The target was a helix-turn-helix domain-containing protein from Pseudomonadota.

Target sequence: MNQAALITIANELNHDQMRVLMALLAELDYENYIQVAQIDIADALNMQKPHVSRAVKNLIEFGIILEGPKIGRSKTYRLNPQFGWKGTVSNHKKALSNGLSVIQGGKY

Starting nanobody, numbered sequentially along the chain: QVQLVESGGGVVQPGRSLRLSCAASGSSLKIYQMGWYRQAPGKQRELVASIKIITFITNYADSVKGRFTISRDNSKNTMYLQMNSLKPEDTAVYYCYAKAINDDPDEDTKTYNYWGQGTQVTVSS

Backbone model:
Amino acid sequence: MNQAALITIANELNHDQMRVLMALLAELDYENYIQVAQIDIADALNMQKPHVSRAVKNLIEFGIILEGPKIGRSKTYRLNPQFGWKGTVSNHKKALSNGLSVIQGGKY
Amino acid sequence: QVQLVESGGGVVQPGRSLRLSCAASGSSLKIYQMGWYRQAPGKQRELVASIKIITFITNYADSVKGRFTISRDNSKNTMYLQMNSLKPEDTAVYYCYAKAINDDPDEDTKTYNYWGQGTQVTVSS
């Protein structure tokens, strides 16, 4: 993850955006995918759901997260790979990500 | 309101370099994306490069990839376009643009687009 981008996030995100980002990061899996219902985020943070939805939209506009398809009442998101961590991600993790994308036909 | 001031344009020979600058000022609005468009005579304005301010993610037109580099100095609220290996087809007026947002939690979210006045780049023998 870019260190300068972290400092910029700390300086530029408002309170709601930062709280929602932290809640989304708590839901990350191995491949930086997130599956969560916004109402569950709202409940966990004691925020009104419209404020969570607005914060998520802002995070997408800023390029921090990418929006994916719905699964039931849950939305899927991904930490933007161009922003996200450069890891020692194994071929196993890449294979799981590629397999998931192929099965869903998703755009990531 | 946001004001954008471009500089660094000029006349250069093919294969040479120029560095464009765009300084942003004049607003409490949060700028979250900046970039460069260009317009050659008789052509439509086209995207050259963009940078997302918070994440530093960049995007380039295919015609400039590997030759142009966009960057930003947050401390001076200034964006740069380093233009290397210039070609006659790069001749155009280059416009700085910015996307800004009012994300005050007490107000409806609004986004705004701003444009500079443009700076001429001419690449000729």

All structures and binding changes described here were predicted by computation, not observed in an experiment.

## Trial 1: Tyr32Phe

Tyr32, in the binder's CDR1, hydrogen-bonded to the target's Glu61 and lay against Glu61 and Phe62. The Tyr32Phe variant was predicted to gain affinity and became the baseline.

Phe32 lost the hydrogen bond but kept the packing, so the ring probably mattered more than its hydroxyl. Elsewhere, the binder gained a salt bridge from Lys30 to target Glu12 and hydrogen bonds from Thr55 to Phe62 and Thr109 to Lys57, while its Ile57 left target Asn80.

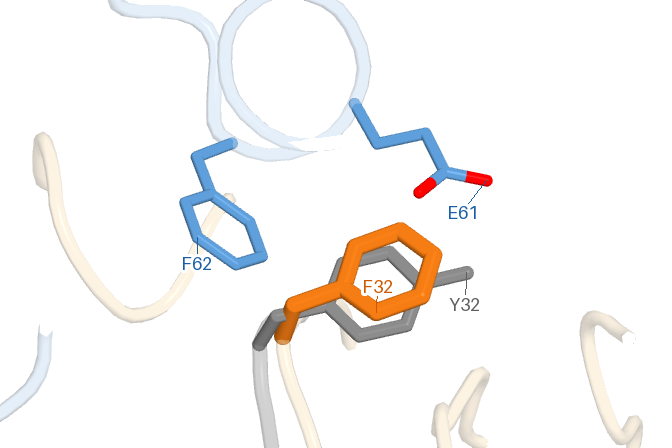
Tyr32Phe beside Glu61 and Phe62, with the old side chain gray, the new one orange and target residues blue. These views use one predicted model apiece and draw its polar contacts as dashes; the text follows the consensus of the predictions, so the two can differ.

## Trial 2: Phe56Gln + Asp103Ala

Phe56 in CDR2 rested on target Ala4 and Ala5, and Asp103 in CDR3 hydrogen-bonded to target Asn14 and Gln17. Together, the edits rendered the binder less potent in predicted binding.

Neither replacement held a steady contact. Losing either the hydrophobic packing or the hydrogen bonds could have been responsible.

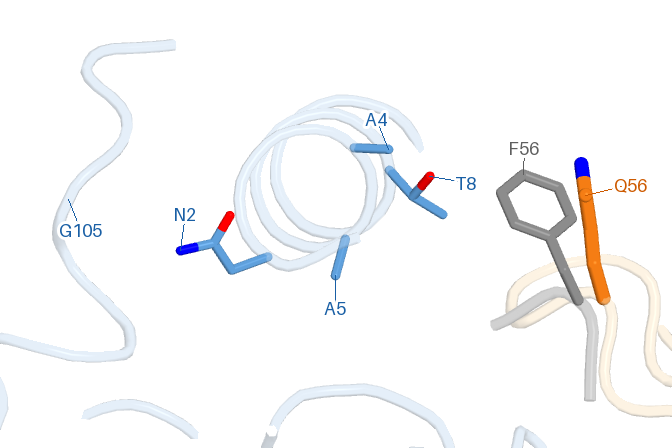
Phe56Gln with target Asn2, Ala4, Ala5 and Thr8.

## Trial 3: Thr58His + Asp106His

Thr58 in CDR2 had no stable target contact, and Asp106 in CDR3 only grazed target His51. This pair greatly weakened predicted affinity.

The variant could not be placed on the target with confidence, which the sparse original contacts did not explain.

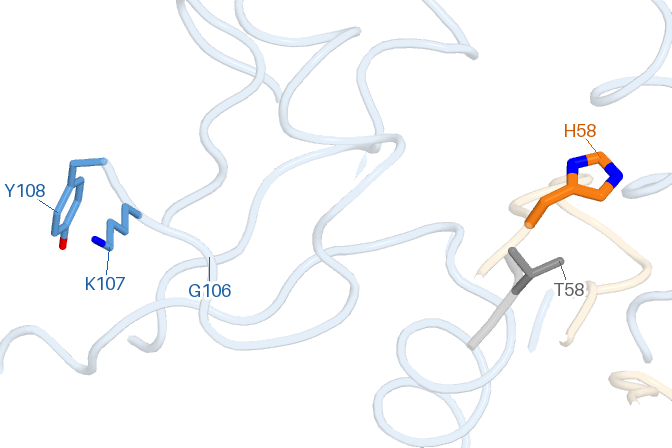
Thr58His with target Gly106, Lys107 and Tyr108.

## Trial 4: Ile54Val + Thr55Pro

In CDR2, Ile54 packed against target Thr8, Glu12 and Phe62. Thr55 hydrogen-bonded to the backbone of Phe62 and touched Gly63, Ile64 and Phe83. With both edits, binding was expected to fall far below the baseline.

No reliable binding mode emerged. Valine is shorter than isoleucine, while proline cannot donate a hydrogen bond and restricts the backbone, so either might have unsettled the loop.

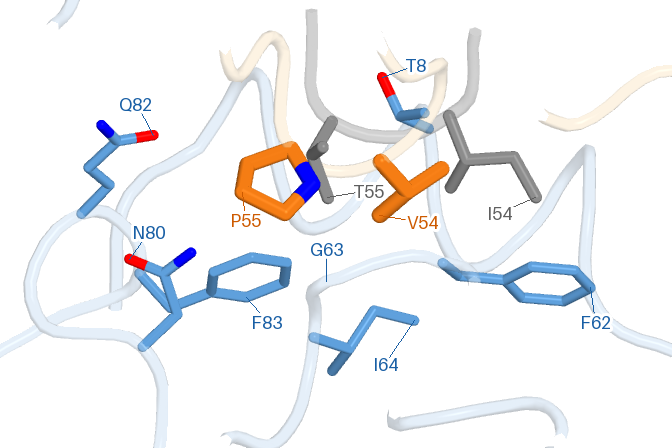
Ile54Val + Thr55Pro with target Thr8, Phe62, Gly63, Ile64 and Phe83.

## Trial 5: Pro105Arg

The backbone of Pro105 in CDR3 hydrogen-bonded to target Arg54. The Pro105Arg variant was modelled as about as good a binder as the baseline and was not kept.

Arg105 instead formed a salt bridge with target Asp16 and leaned on His51, while the binder's Lys30 reached Phe62. These gains may have just offset the lost bond and proline's rigidity.

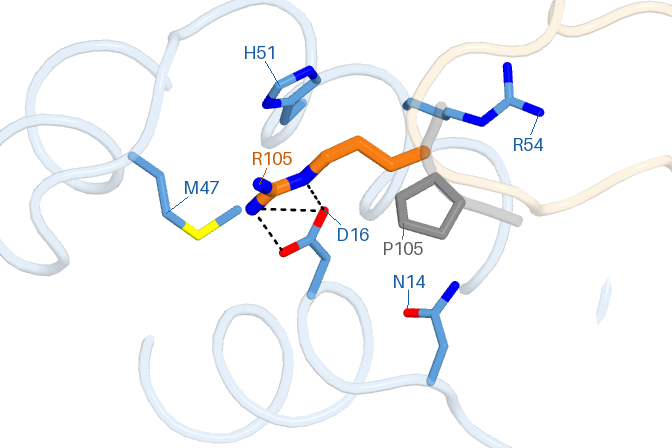
Pro105Arg with target Asp16, His51 and Arg54.

## Trial 6: Asp103Ser

Asp103 hydrogen-bonded to target Gln17 and, through its backbone, to Asn14. The Ser103 variant was predicted to lose affinity.

Serine kept neither bond, and new contacts from the binder's Pro105 and Asp106 to target Arg54 did not compensate. Alanine had lost the same bonds, suggesting that aspartate's reach and carboxylate held this part of CDR3 against the target.

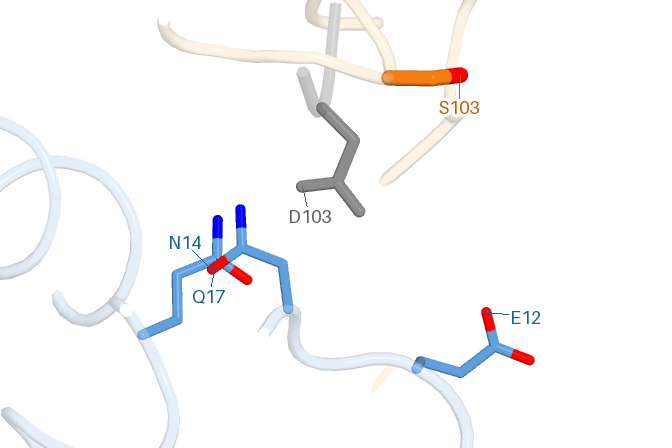
Asp103Ser with target Glu12, Asn14 and Gln17.

## Trial 7: Thr58Lys

Thr58 made no lasting contact with the target. Thr58Lys rendered the binder less potent in the prediction.

Lysine found no partner either, so contacts did not account for the loss. Threonine's preference for extended backbone may have helped support CDR2.

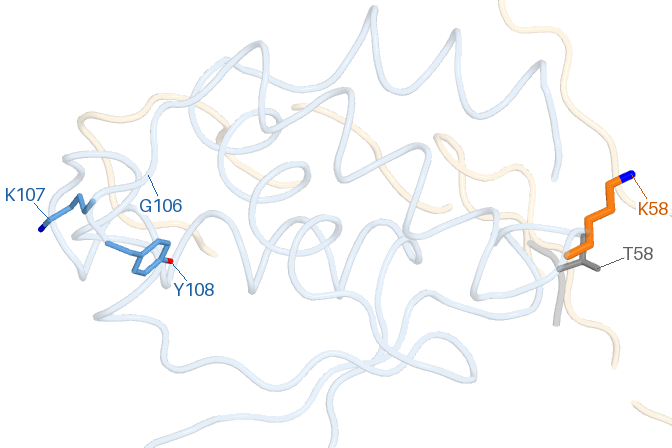
Thr58Lys with target Gly106, Lys107 and Tyr108.

## Trial 8: Gln33Glu + Ile101Phe

Gln33 in CDR1 had no steady partner, while Ile101 in CDR3 sat against target Phe62. The pair left predicted affinity about as it was, and the baseline stood.

Glu33 stayed out of contact. The larger Phe101 touched target Asn58 as well as Phe62, and the binder's Lys30 packed against Glu12. Either the extra packing added little or the glutamate cancelled it.

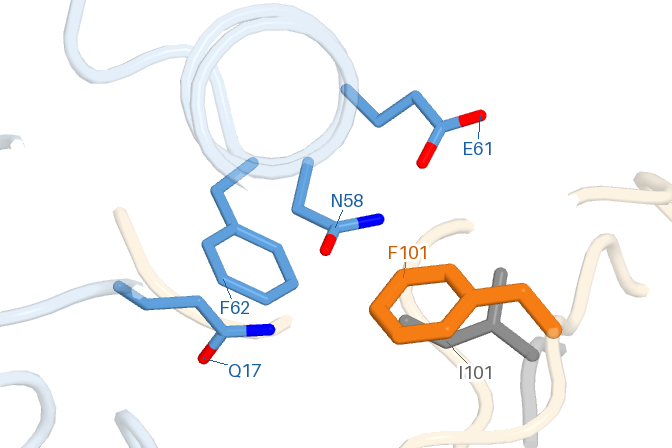
Ile101Phe with target Asn58, Glu61 and Phe62.

## Trial 9: Ile54Leu

Ile54 nestled among target Thr8, Glu12 and Phe62. With Ile54Leu, binding was expected to decrease sharply from the baseline.

The complex had no dependable predicted arrangement. Leucine matches isoleucine in size and is similarly hydrophobic but branches farther from the backbone, so this site probably demanded a particular shape.

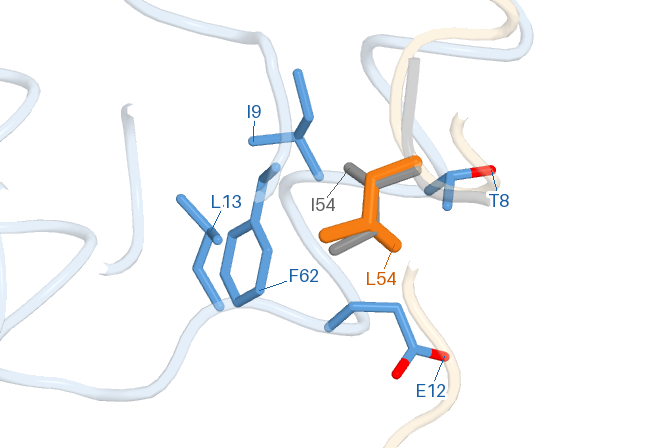
Ile54Leu with target Thr8, Ile9, Glu12, Leu13 and Phe62.

## Trial 10: Ile54Ser + Thr58Tyr

These edits replaced Ile54, which lay on target Thr8, Glu12 and Phe62, and Thr58, which had no steady contact. The variant was computed to be a far worse binder than the baseline.

Its position on the target was uncertain. Small, polar serine would plausibly leave the Ile54 site unfilled, but other single edits at both positions had been unfavorable, so neither could be blamed alone.

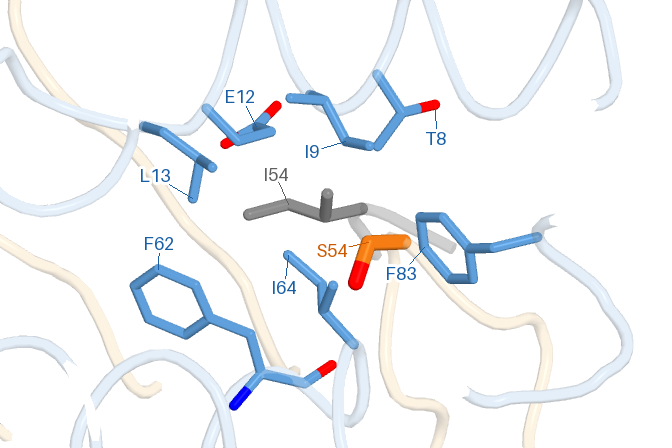
Ile54Ser with target Thr8, Glu12, Phe62 and Ile64.

## Trial 11: Ile101Phe + Pro105Arg

Ile101 touched target Phe62, and Pro105 made its backbone hydrogen bond to target Arg54. The double variant was predicted to gain affinity and became the new baseline.

Phe101 covered target Asn58 and Phe62. Arg105 formed its salt bridge with Asp16 and now hydrogen-bonded to His51 as well as packing against it, while the binder's Lys30 settled on Glu12. Both edits had appeared in earlier neutral variants, so small benefits may have added up, or the two may have helped position CDR3 together.

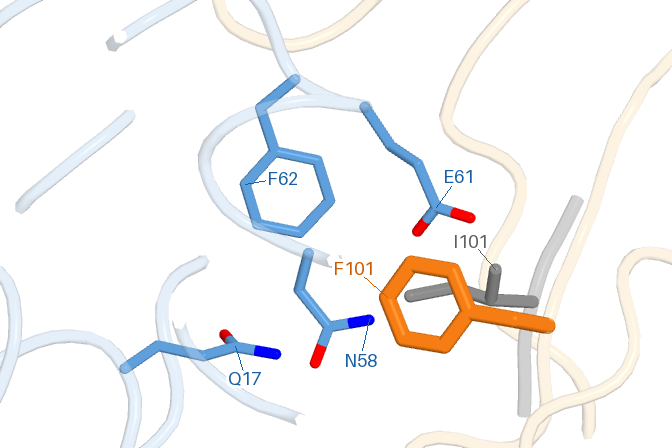
Ile101Phe with target Gln17, Asn58, Glu61 and Phe62.

## Trial 12: Asp106Leu + Thr109Ile

Asp106 now had no stable contact. Thr109, also in CDR3, lay against target Arg54 and made a backbone hydrogen bond to Lys57. The edits rendered the binder far less potent in modelled binding.

No convincing pose was found. Swapping polar residues for hydrophobic ones may have suited this positively charged part of the target poorly.

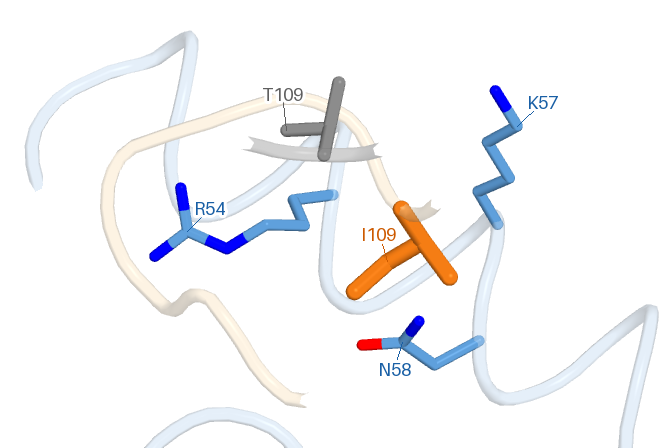
Thr109Ile with target Arg54, Lys57 and Asn58.

## Trial 13: Ile54Trp + Asp104Glu

In this baseline, Ile54 contacted target Thr8, Ile9, Glu12, Leu13 and Phe62, and the backbone of Asp104 hydrogen-bonded to target Arg54. The combination severely weakened predicted affinity.

The binder had no well-defined placement. Tryptophan was probably too bulky for a site that had not accepted leucine, although the longer Glu104 may have contributed.

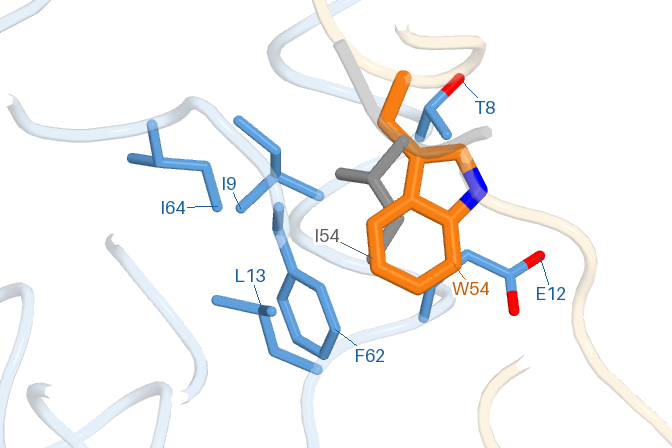
Ile54Trp with target Thr8, Ile9, Glu12, Leu13 and Phe62.

## Trial 14: Glu107Ala

Glu107 in CDR3 hydrogen-bonded to target Arg54 through its backbone. With Glu107Ala, binding was expected to stay roughly level with the baseline, and the edit was not carried forward.

Ala107 made the same bond, which likely explained why the acidic side chain was dispensable.

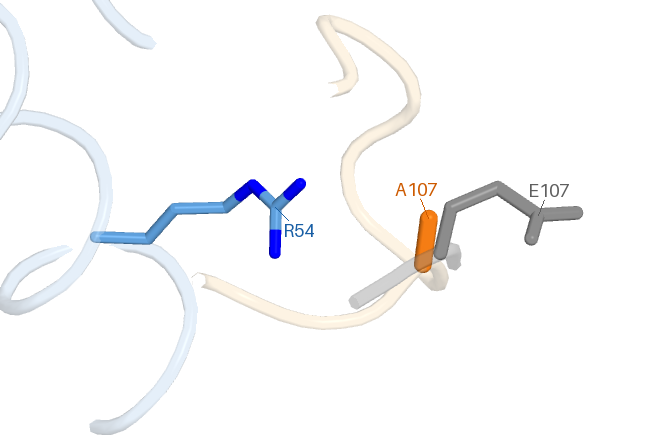
Glu107Ala with target Arg54.

## Trial 15: Ser28Thr + Thr109Asp

Ser28 in CDR1 had no steady contact, while Thr109 touched target Arg54 and bonded through its backbone to Lys57. This variant was predicted to be a better binder than the baseline and replaced it.

Thr28 remained uninvolved and Asp109 kept threonine's contacts. The binder even lost some packing, at Lys30, Ile54 and Phe56, so contacts did not explain the gain. A negative charge near target Arg54 and Lys57 could have helped, but no salt bridge appeared and neither edit was tested alone.

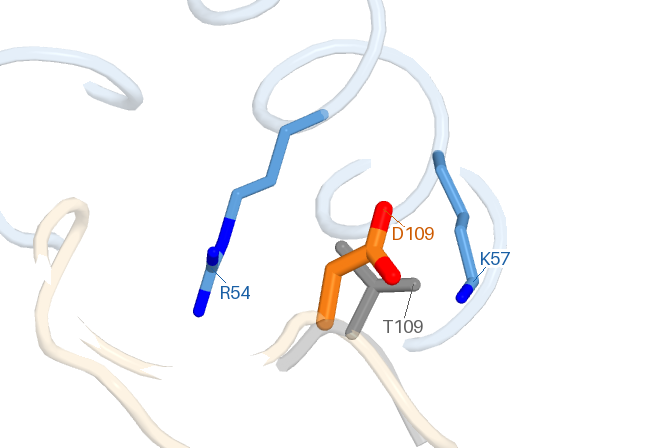
Thr109Asp with target Arg54 and Lys57.

## Trial 16: Glu107Tyr + Thr111Lys

Glu107 made its backbone bond to target Arg54, and Thr111 in CDR3 hydrogen-bonded to target Glu61. The variant was predicted to lose a great deal of affinity.

Tyr107 only brushed Arg54. Lys111 formed a salt bridge with Glu61 but also came close to the target's positively charged Lys57. The binder gained packing at Ile54 and Phe56 and lost some at Lys30, Ile57 and Phe101. Charge repulsion, the missing backbone bond or both may have outweighed the salt bridge.

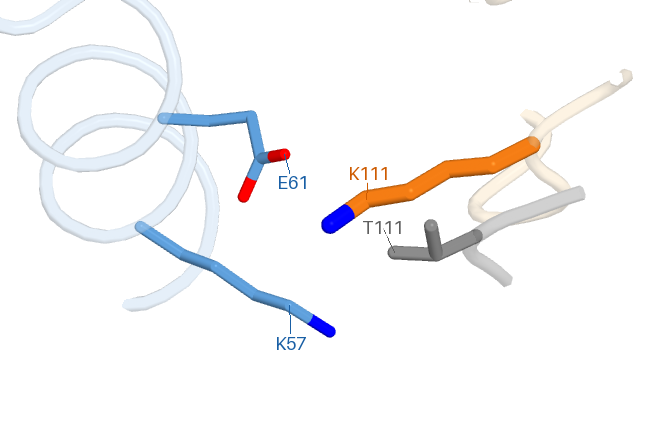
Thr111Lys with target Lys57 and Glu61.

## Trial 17: Lys52Arg + Asp109Gly

Lys52 in CDR2 hydrogen-bonded to the backbone of target Glu61 and touched Gly63. Asp109 contacted target Arg54 and Lys57. The edits rendered the binder much less potent in predicted binding.

No trustworthy complex resulted. Arginine's broader tip may not have fitted, or glycine may have removed packing and loosened CDR3.

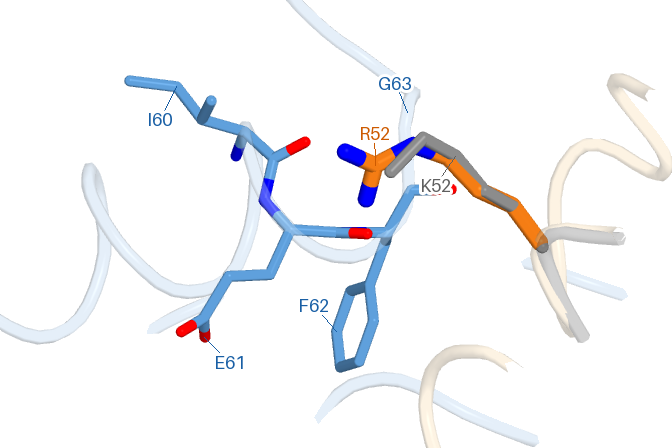
Lys52Arg, laid onto the earlier design's pose, with target Ile60, Glu61, Phe62 and Gly63.

## The resulting design

The best design came from trial 15 and carried Ser28Thr + Tyr32Phe + Ile101Phe + Pro105Arg + Thr109Asp. It was predicted to bind far better than the starting nanobody, with moderate confidence in the interface.

Final sequence: QVQLVESGGGVVQPGRSLRLSCAASGSTLKIFQMGWYRQAPGKQRELVASIKIITFITNYADSVKGRFTISRDNSKNTMYLQMNSLKPEDTAVYYCYAKAFNDDRDEDDKTYNYWGQGTQVTVSS

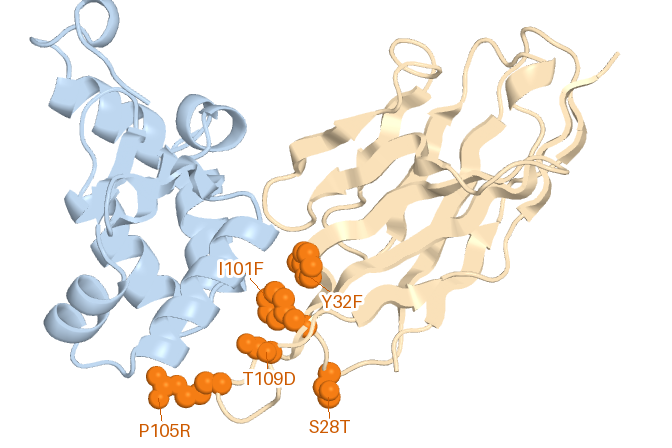
The final complex, with the target pale blue, the binder pale orange and side chains that differ from the start as orange spheres.

The predictions favored hydrophobic packing around the target's Phe62: phenylalanine at binder position 32, phenylalanine at 101 when paired with Arg105, and isoleucine at 54. The binder's Lys52 and Thr55 bonded to the neighboring target backbone, and its Lys30 paired with target Glu12.

Along CDR3, they favored polar side chains: Asp103 for target Asn14 and Gln17, Arg105 for Asp16 and His51, and Thr111 for Glu61. Aspartate at 109, introduced with Thr28, sat well beside target Arg54 and Lys57. Much of the hold on Arg54 came from the loop's backbone, so position 107 tolerated alanine.

The predictions argued against replacing the binder's Ile54, even with leucine, shortening Asp103, or changing Thr58 despite its lack of contacts. More tentatively, since these edits came in pairs, they disfavored hydrophobic residues at 106 and 109 and a positive charge near the target's Lys57.